User: The target is VacJ from Neisseriaceae: MYEVNRSVFIVVPREPFWQWLSNLPHSDLGDLTLAELQQDANSYLVPACQNIDEVWDEIEARTETIFAAELADWCDDESYWPDLTAELFNEWFNVQISSIVTDLADEPIEREAFADLDLNLN

The starting design is a 66-residue minibinder: LSFEERVAEEVVSLTRSGEVQTAEDVRRVFLARSREHGMTALEGFKQVRAFYRVAKERLEELRAAQ

Predicted starting complex, target first:
Amino acid sequence: MYEVNRSVFIVVPREPFWQWLSNLPHSDLGDLTLAELQQDANSYLVPACQNIDEVWDEIEARTETIFAAELADWCDDESYWPDLTAELFNEWFNVQISSIVTDLADEPIEREAFADLDLNLN
Amino acid sequence: LSFEERVAEEVVSLTRSGEVQTAEDVRRVFLARSREHGMTALEGFKQVRAFYRVAKERLEELRAAQ
Repeated sequence: MYEVNRSVFIVVPREPFWQWLSNLPHSDLGDLTLAELQQDANSYLVPACQNIDEVWDEIEARTETIFAAELADWCDDESYWPDLTAELFNEWFNVQISSIVTDLADEPIEREAFADLDLNLN
Repeated sequence: LSFEERVAEEVVSLTRSGEVQTAEDVRRVFLARSREHGMTALEGFKQVRAFYRVAKERLEELRAAQ
């Protein structure tokens, strides 16, 4: 098992996020529930921190980016997005922090940038 | 072809016909096919970003073949 130079936090959606998602005009949520989202919430890596306060500093430096990433999973049309303020972020999400990450995989961590789609076929 | 590759081919076809015009349209097609494939709603939503990588590769291949 390996140490990594990262800390982790999990962004757990709250009721205001669920209301926004449920009110999107074309979302097909099927049988999805808020509880299901909360059970498998997104994790984010930051540079390794020694304590919870240092992880919060990293989150606060990136709040708009994190908020946008959460919304973009469900809707890429920014005209439906709220203002990406720290106040709304904290109302819409509960953050769970873990400063120590242990890697149990034998293979090194690999990273790839997120893909953008270009639908122009000309 | 894998499931994702088949859906990417469908997305290309729908883009040519004008039925798919935005990333939201692509996402909608993928989620519909994932449900038909037996994925839960949550499994489908979690795999959208990985699907975008497959779809991007196929679109780029098509442009290179022009």

Where do they meet?

Advisor: The binder's second and third helices face target Trp74 and the acidic Asp40, Asp73, Asp76 and Glu112. All three helices help hold the target's tail, which carries Leu117, Leu119 and Leu121. These structures and all binding outcomes, however plausible, are computed rather than measured.

User: What does E24Y/L59F do?

Advisor: It is predicted to be neutral. Binder Tyr24 trades a backbone hydrogen bond with target Asp76 for one with Pro25. Binder Phe59 adds contact with target Leu119, but the binder's Arg63 loses its salt bridge to Asp118. The starting design remains the current lead.

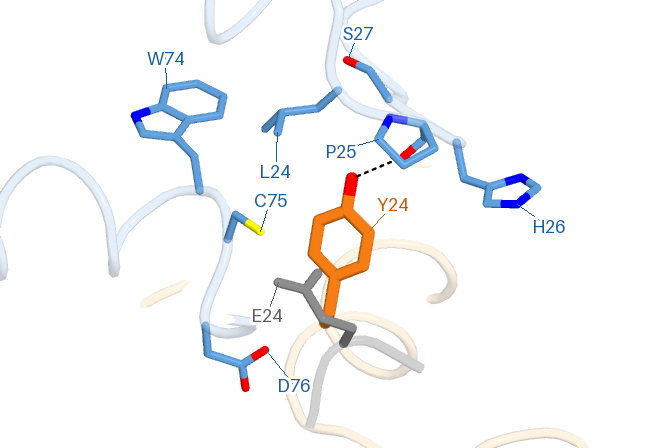
E24Y near target Pro25 and Asp76, with the old side chain gray, the new one orange and target residues blue. Only one of the repeated predictions is pictured each time, with dashes for its possible hydrogen bonds; some don't hold up in repeat predictions, and the text doesn't count them.

User: And R27I/K46L?

Advisor: Predicted affinity falls sharply. Binder Arg27 hydrogen-bonds to the backbone of target Asp73 and Trp74, and binder Lys46 to target Asp40 and Asn42. Hydrocarbon side chains cannot do this, perhaps explaining why the variant has no reliable placement.

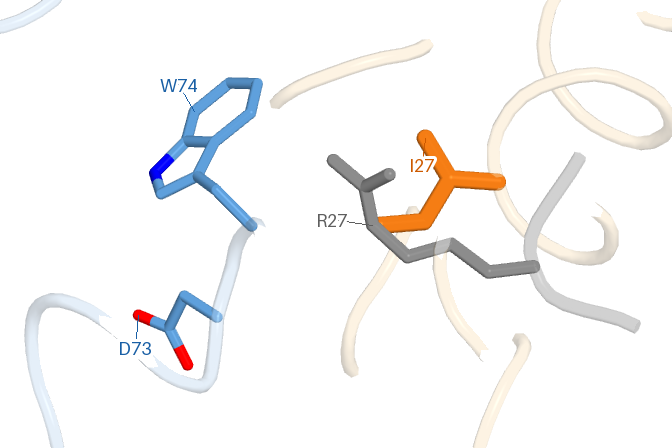
R27I beside target Asp73 and Trp74.

User: How does Q21W/R53M fare?

Advisor: It ranks worse, and its position on the target is uncertain. Methionine cannot keep binder Arg53's salt bridge to target Glu112, though the bulky tryptophan may also contribute.

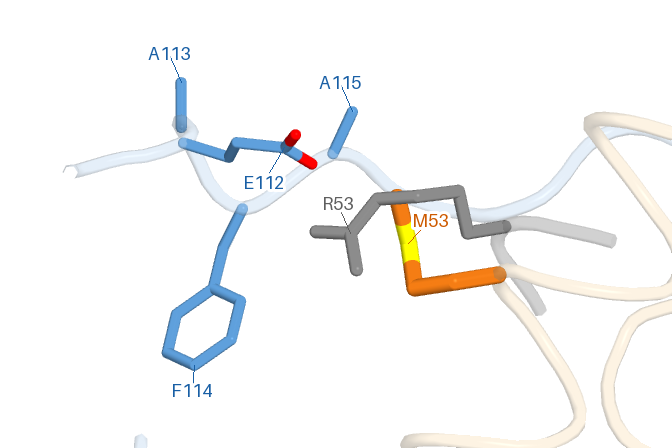
R53M near target Glu112 and Phe114.

User: What about K56H?

Advisor: Predicted affinity holds about level. Either side chain only grazes target Asp116 and Leu117, so little seems at stake. The change is not kept.

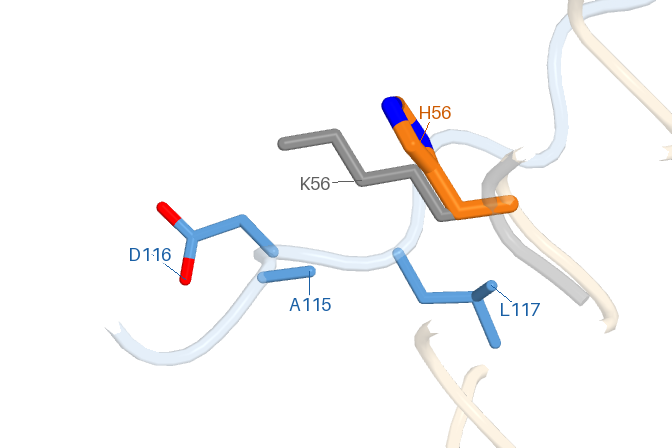
K56H alongside target Ala115, Asp116 and Leu117.

User: And A23Q?

Advisor: This change is predicted to boost binding greatly, and the variant becomes the current lead. Binder Ala23 hardly reaches the target, whereas Gln23 rests against target Leu117 and hydrogen-bonds to its backbone. The longer, polar side chain probably helps anchor the tail.

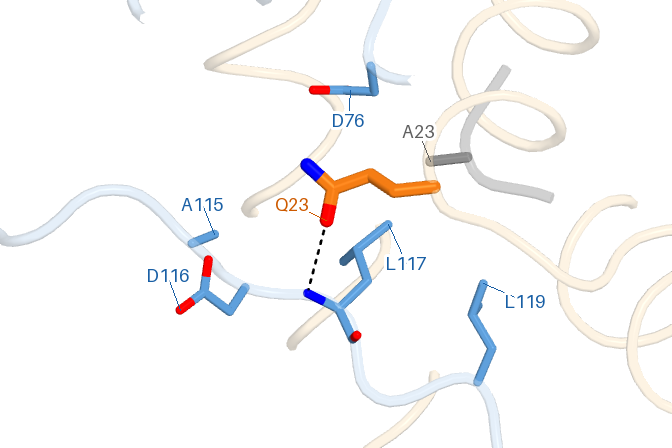
A23Q with target Asp76, Leu117 and Leu119.

User: What happens with Q21F/E24K?

Advisor: The variant ranks far worse. Binder position 21 stays peripheral. Binder Glu24 contacts target Cys75 through Asp77 and hydrogen-bonds to Asp76's backbone, while lysine merely touches Asp76. Binder Tyr52 also loses its bond to that aspartate. These losses may outweigh the better charge match.

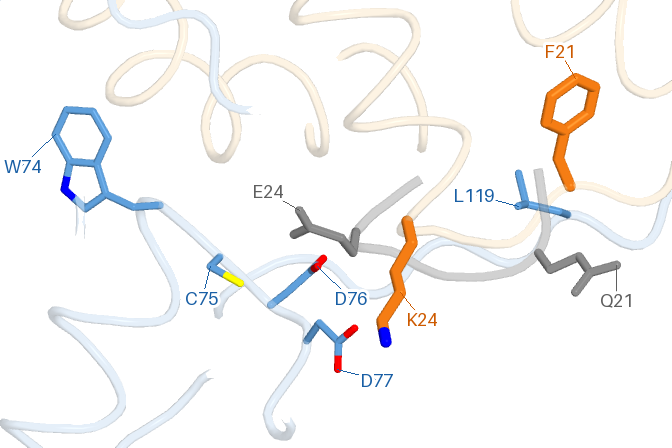
E24K and Q21F with target Cys75, Asp76, Asp77 and Leu119.

User: And A41Y?

Advisor: It is much less likely to bind, by the model. Binder Ala41 touches target Leu29, and tyrosine adds Asp28 and Gly30. However, binder Glu24 loses its hold on target Cys75, Asp77 and the Asp76 backbone, suggesting that the ring shifts the binder.

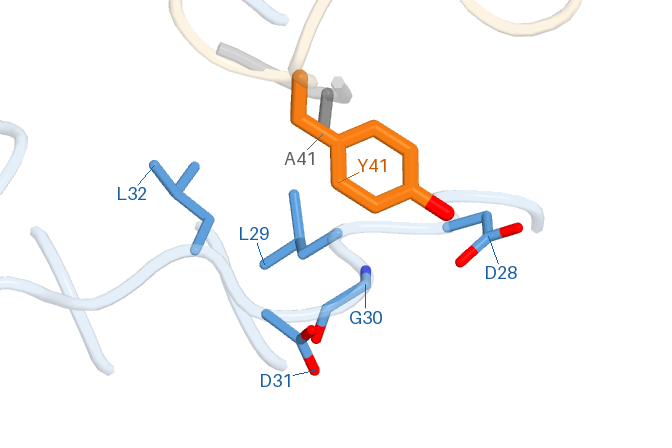
A41Y beside target Asp28, Leu29 and Gly30.

User: What does Q23F/R49G do?

Advisor: It is predicted to be strongly deleterious, with no dependable bound arrangement. The changes remove binder Gln23's hydrogen bond to target Leu117, along with binder Arg49, which in the starting design pairs with target Asp73 and lies against Phe114. Either loss could matter.

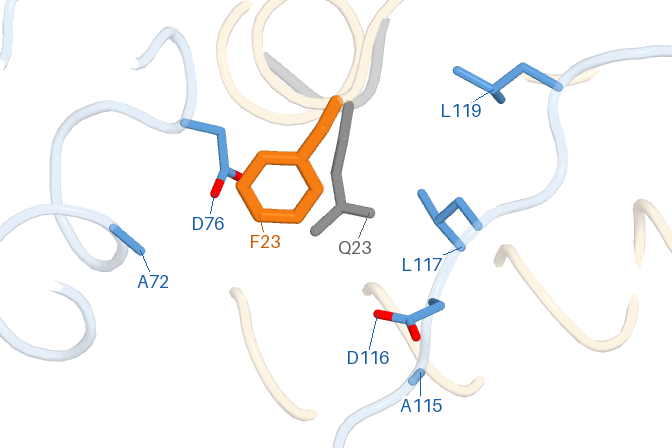
Q23F overlaid on the earlier design's pose, near target Asp76 and Leu117.

User: How about Q21L/L62F?

Advisor: Predicted affinity drops steeply. Binder position 21 still skims target Leu119, and position 62 still meets Leu121, so local contacts explain little. Farther away, binder Thr15 loses target Leu119, and binder Glu24 loses its bond to the Asp76 backbone.

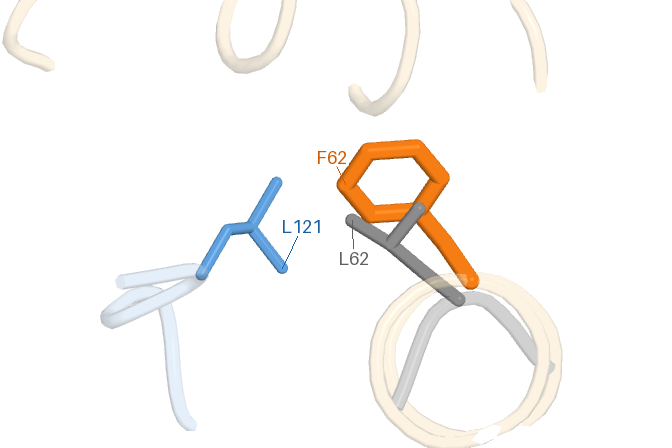
L62F next to target Leu121.

User: And R28Q/L62V?

Advisor: This variant ranks better and becomes the current lead. Binder Gln28 and Val62 largely withdraw from target His26 and Leu121, respectively, while binder Leu59 gains contact with target Leu117 and Leu119. Less bulk may let the tail settle, though neither change is tested alone.

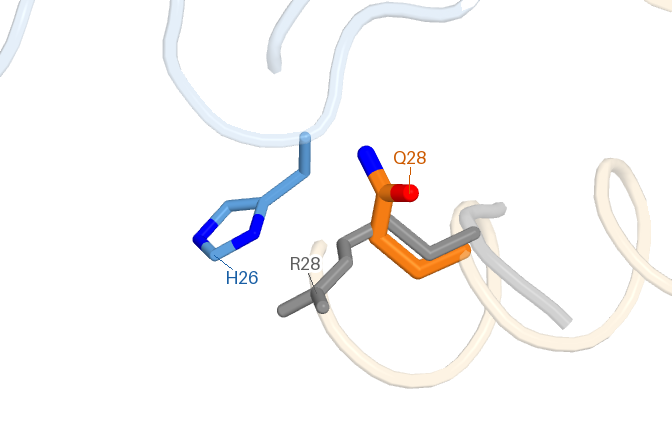
R28Q beside target His26.

User: What about T22L/V26I?

Advisor: The pair is predicted to diminish binding greatly. Both positions keep similar contacts, but binder Gln23 loses its bond to target Leu117, and binder Leu59 parts from Leu117 and Leu119. Added bulk may displace the tail.

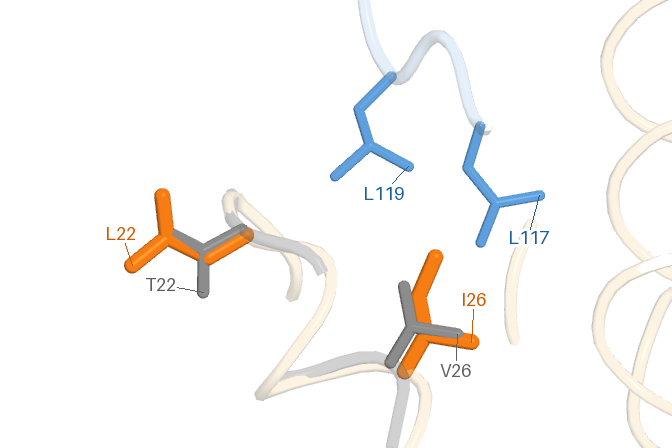
V26I and T22L with target Leu117 and Leu119.

User: And Y52Q/A55I?

Advisor: It ranks far worse. Binder Gln52 keeps the tyrosine's hydrogen bond to target Asp76 but not its contact with Leu117. Binder Ile55 now meets that leucine, apparently without compensating: the binder's Leu59 loses tail contacts, and its Arg63 loses the salt bridge to target Asp118.

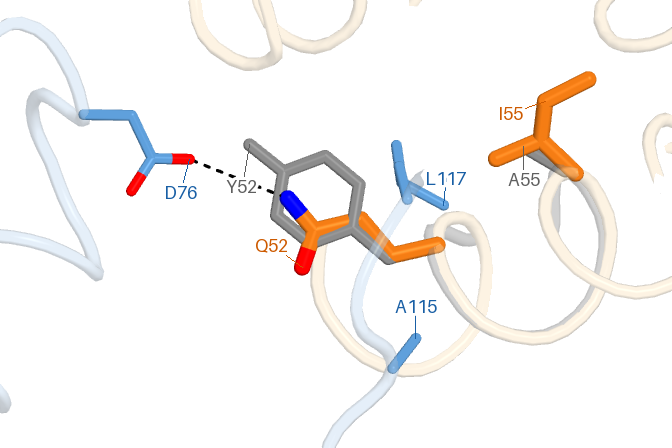
Y52Q and A55I near target Asp76 and Leu117.

User: How does R27I/A55F fare?

Advisor: Binding becomes far less likely, by the model, and the complex cannot be placed with confidence. Isoleucine forfeits binder Arg27's bond to the backbone of target Trp74, while binder Phe55 might crowd target Leu117.

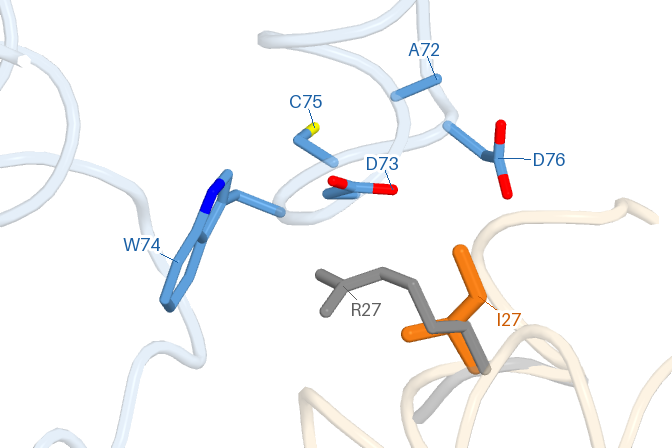
R27I overlaid on the earlier design's pose, beside target Asp73 and Trp74.

User: And Q23R?

Advisor: It ranks about the same, so glutamine stays. Binder Arg23 gives up target Leu117 but forms a salt bridge with Asp76 and a hydrogen bond to Ala115's backbone. One polar anchor seems to substitute for another.

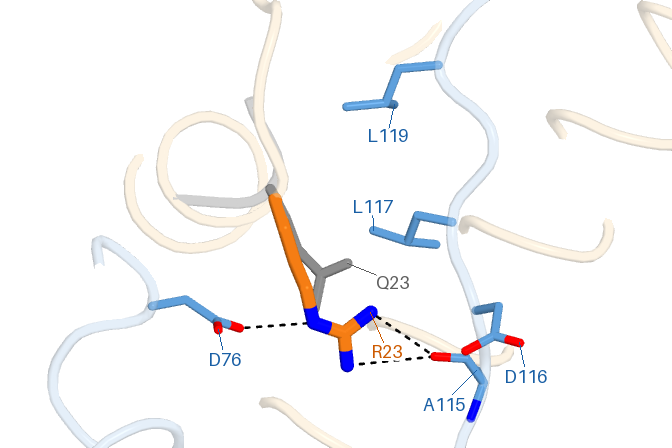
Q23R among target Asp76, Ala115 and Leu117.

User: What does A41V/F45V do?

Advisor: Predicted affinity rises, making this the current lead. Binder Val41 retains contact with target Leu29, while binder position 45 exchanges Leu29 for Asp73 and keeps Trp74. Binder Arg27 regains its bond to target Asp73's backbone, and binder Leu42 reaches Trp74. Together, the valines may seat the helix more snugly.

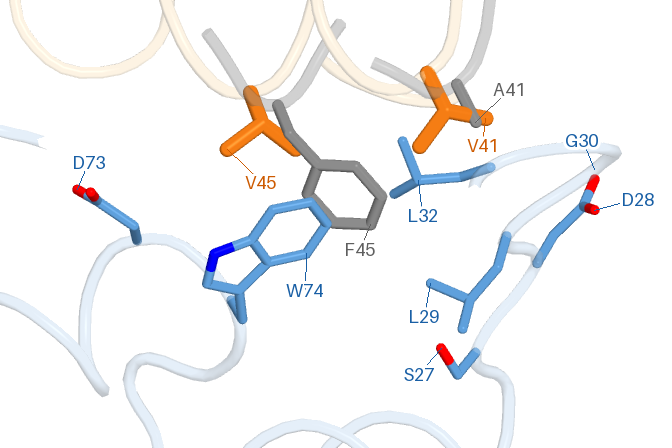
A41V and F45V with target Leu29, Asp73 and Trp74.

User: And V12F/Q23F?

Advisor: The pair is predicted to be highly deleterious. Binder Phe12 makes fuller contact with target Leu121, but binder Phe23 cannot form the hydrogen bonds that glutamine now makes to target Asp76 and Leu117. Binder Thr15 and Val26 also lose tail contacts.

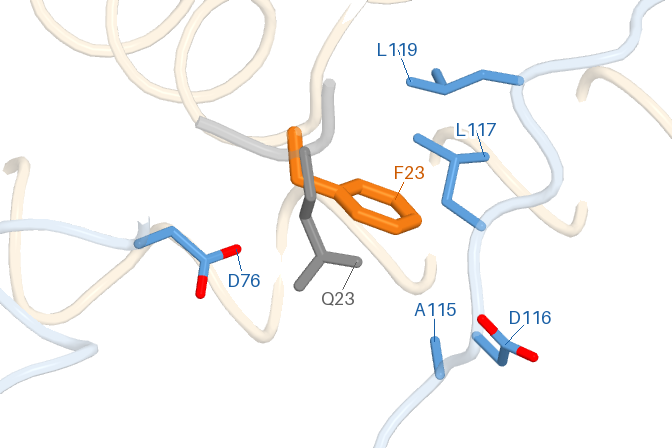
Q23F near target Asp76, Leu117 and Leu119.

User: What about Y52V/R53L?

Advisor: This variant ranks worse. Binder Val52 still touches target Leu117, and binder Leu53 lies against Glu112, but the hydrogen bond to target Asp76 and the salt bridge to Glu112 are gone. Nonpolar contact seems a poor replacement beside these acids.

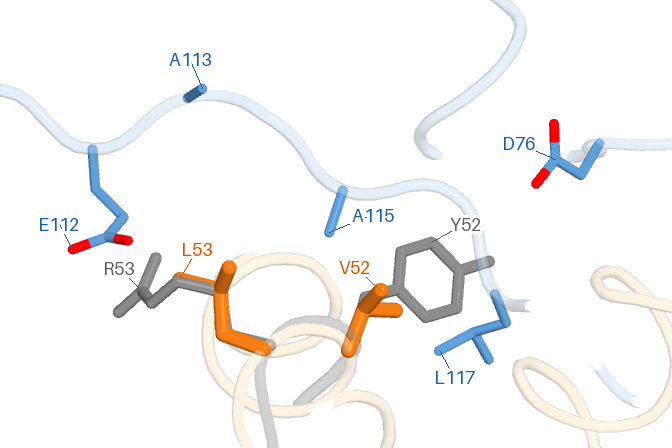
Y52V and R53L with target Asp76, Glu112 and Leu117.

User: And Q23F alone?

Advisor: Predicted affinity falls sharply, so this change needs no partner to do harm. The ring contacts target Asp76, Asp116 and Leu117 without glutamine's hydrogen bonds. Binder Tyr52 also loses its bond to Asp76, and binder Ala55 and Leu59 lose tail contacts, suggesting wider disruption.

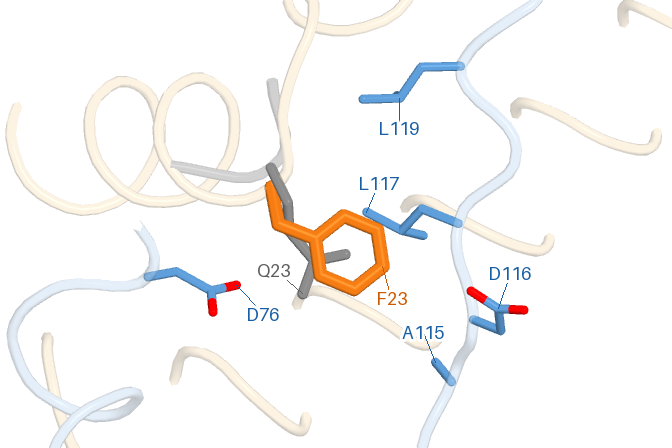
Q23F beside target Asp76, Asp116 and Leu117.

User: Which design ranks best overall?

Advisor: The one carrying A23Q/R28Q/A41V/F45V/L62V, which ranks far better than the start and has a confidently predicted interface: LSFEERVAEEVVSLTRSGEVQTQEDVRQVFLARSREHGMTVLEGVKQVRAFYRVAKERLEEVRAAQ

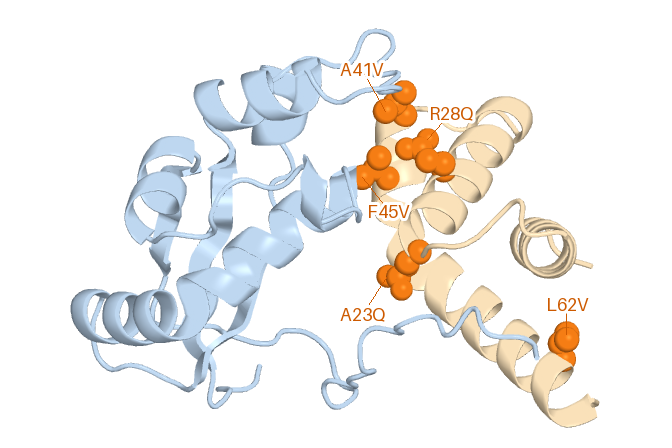
The final complex, with the target pale blue, the binder pale orange and side chains that differ from the start as orange spheres.

User: What does this target want from a binder?

Advisor: The predictions favor a long hydrogen-bond donor at binder position 23, between target Asp76 and the tail backbone. Glutamine and arginine do comparably, while alanine and phenylalanine rank far lower.

They also favor keeping the binder's polar contacts: Glu24 and Arg27 to the target backbone around Trp74, Lys46 to target Asp40, Tyr52 to target Asp76, Arg53 to target Glu112 and Arg63 to target Asp118. That evidence is less direct, coming from paired changes and modelled contacts.

For nonpolar contact, they favor modest side chains: binder Val26 and Leu59 against the tail leucines, and binder Val41, Leu42 and Val45 against the target patch of Leu29, Leu32 and Trp74. They disfavor tyrosine at binder position 41, and the paired changes that add bulk at 26, 55 or 62 or swap charged anchors for hydrophobic residues.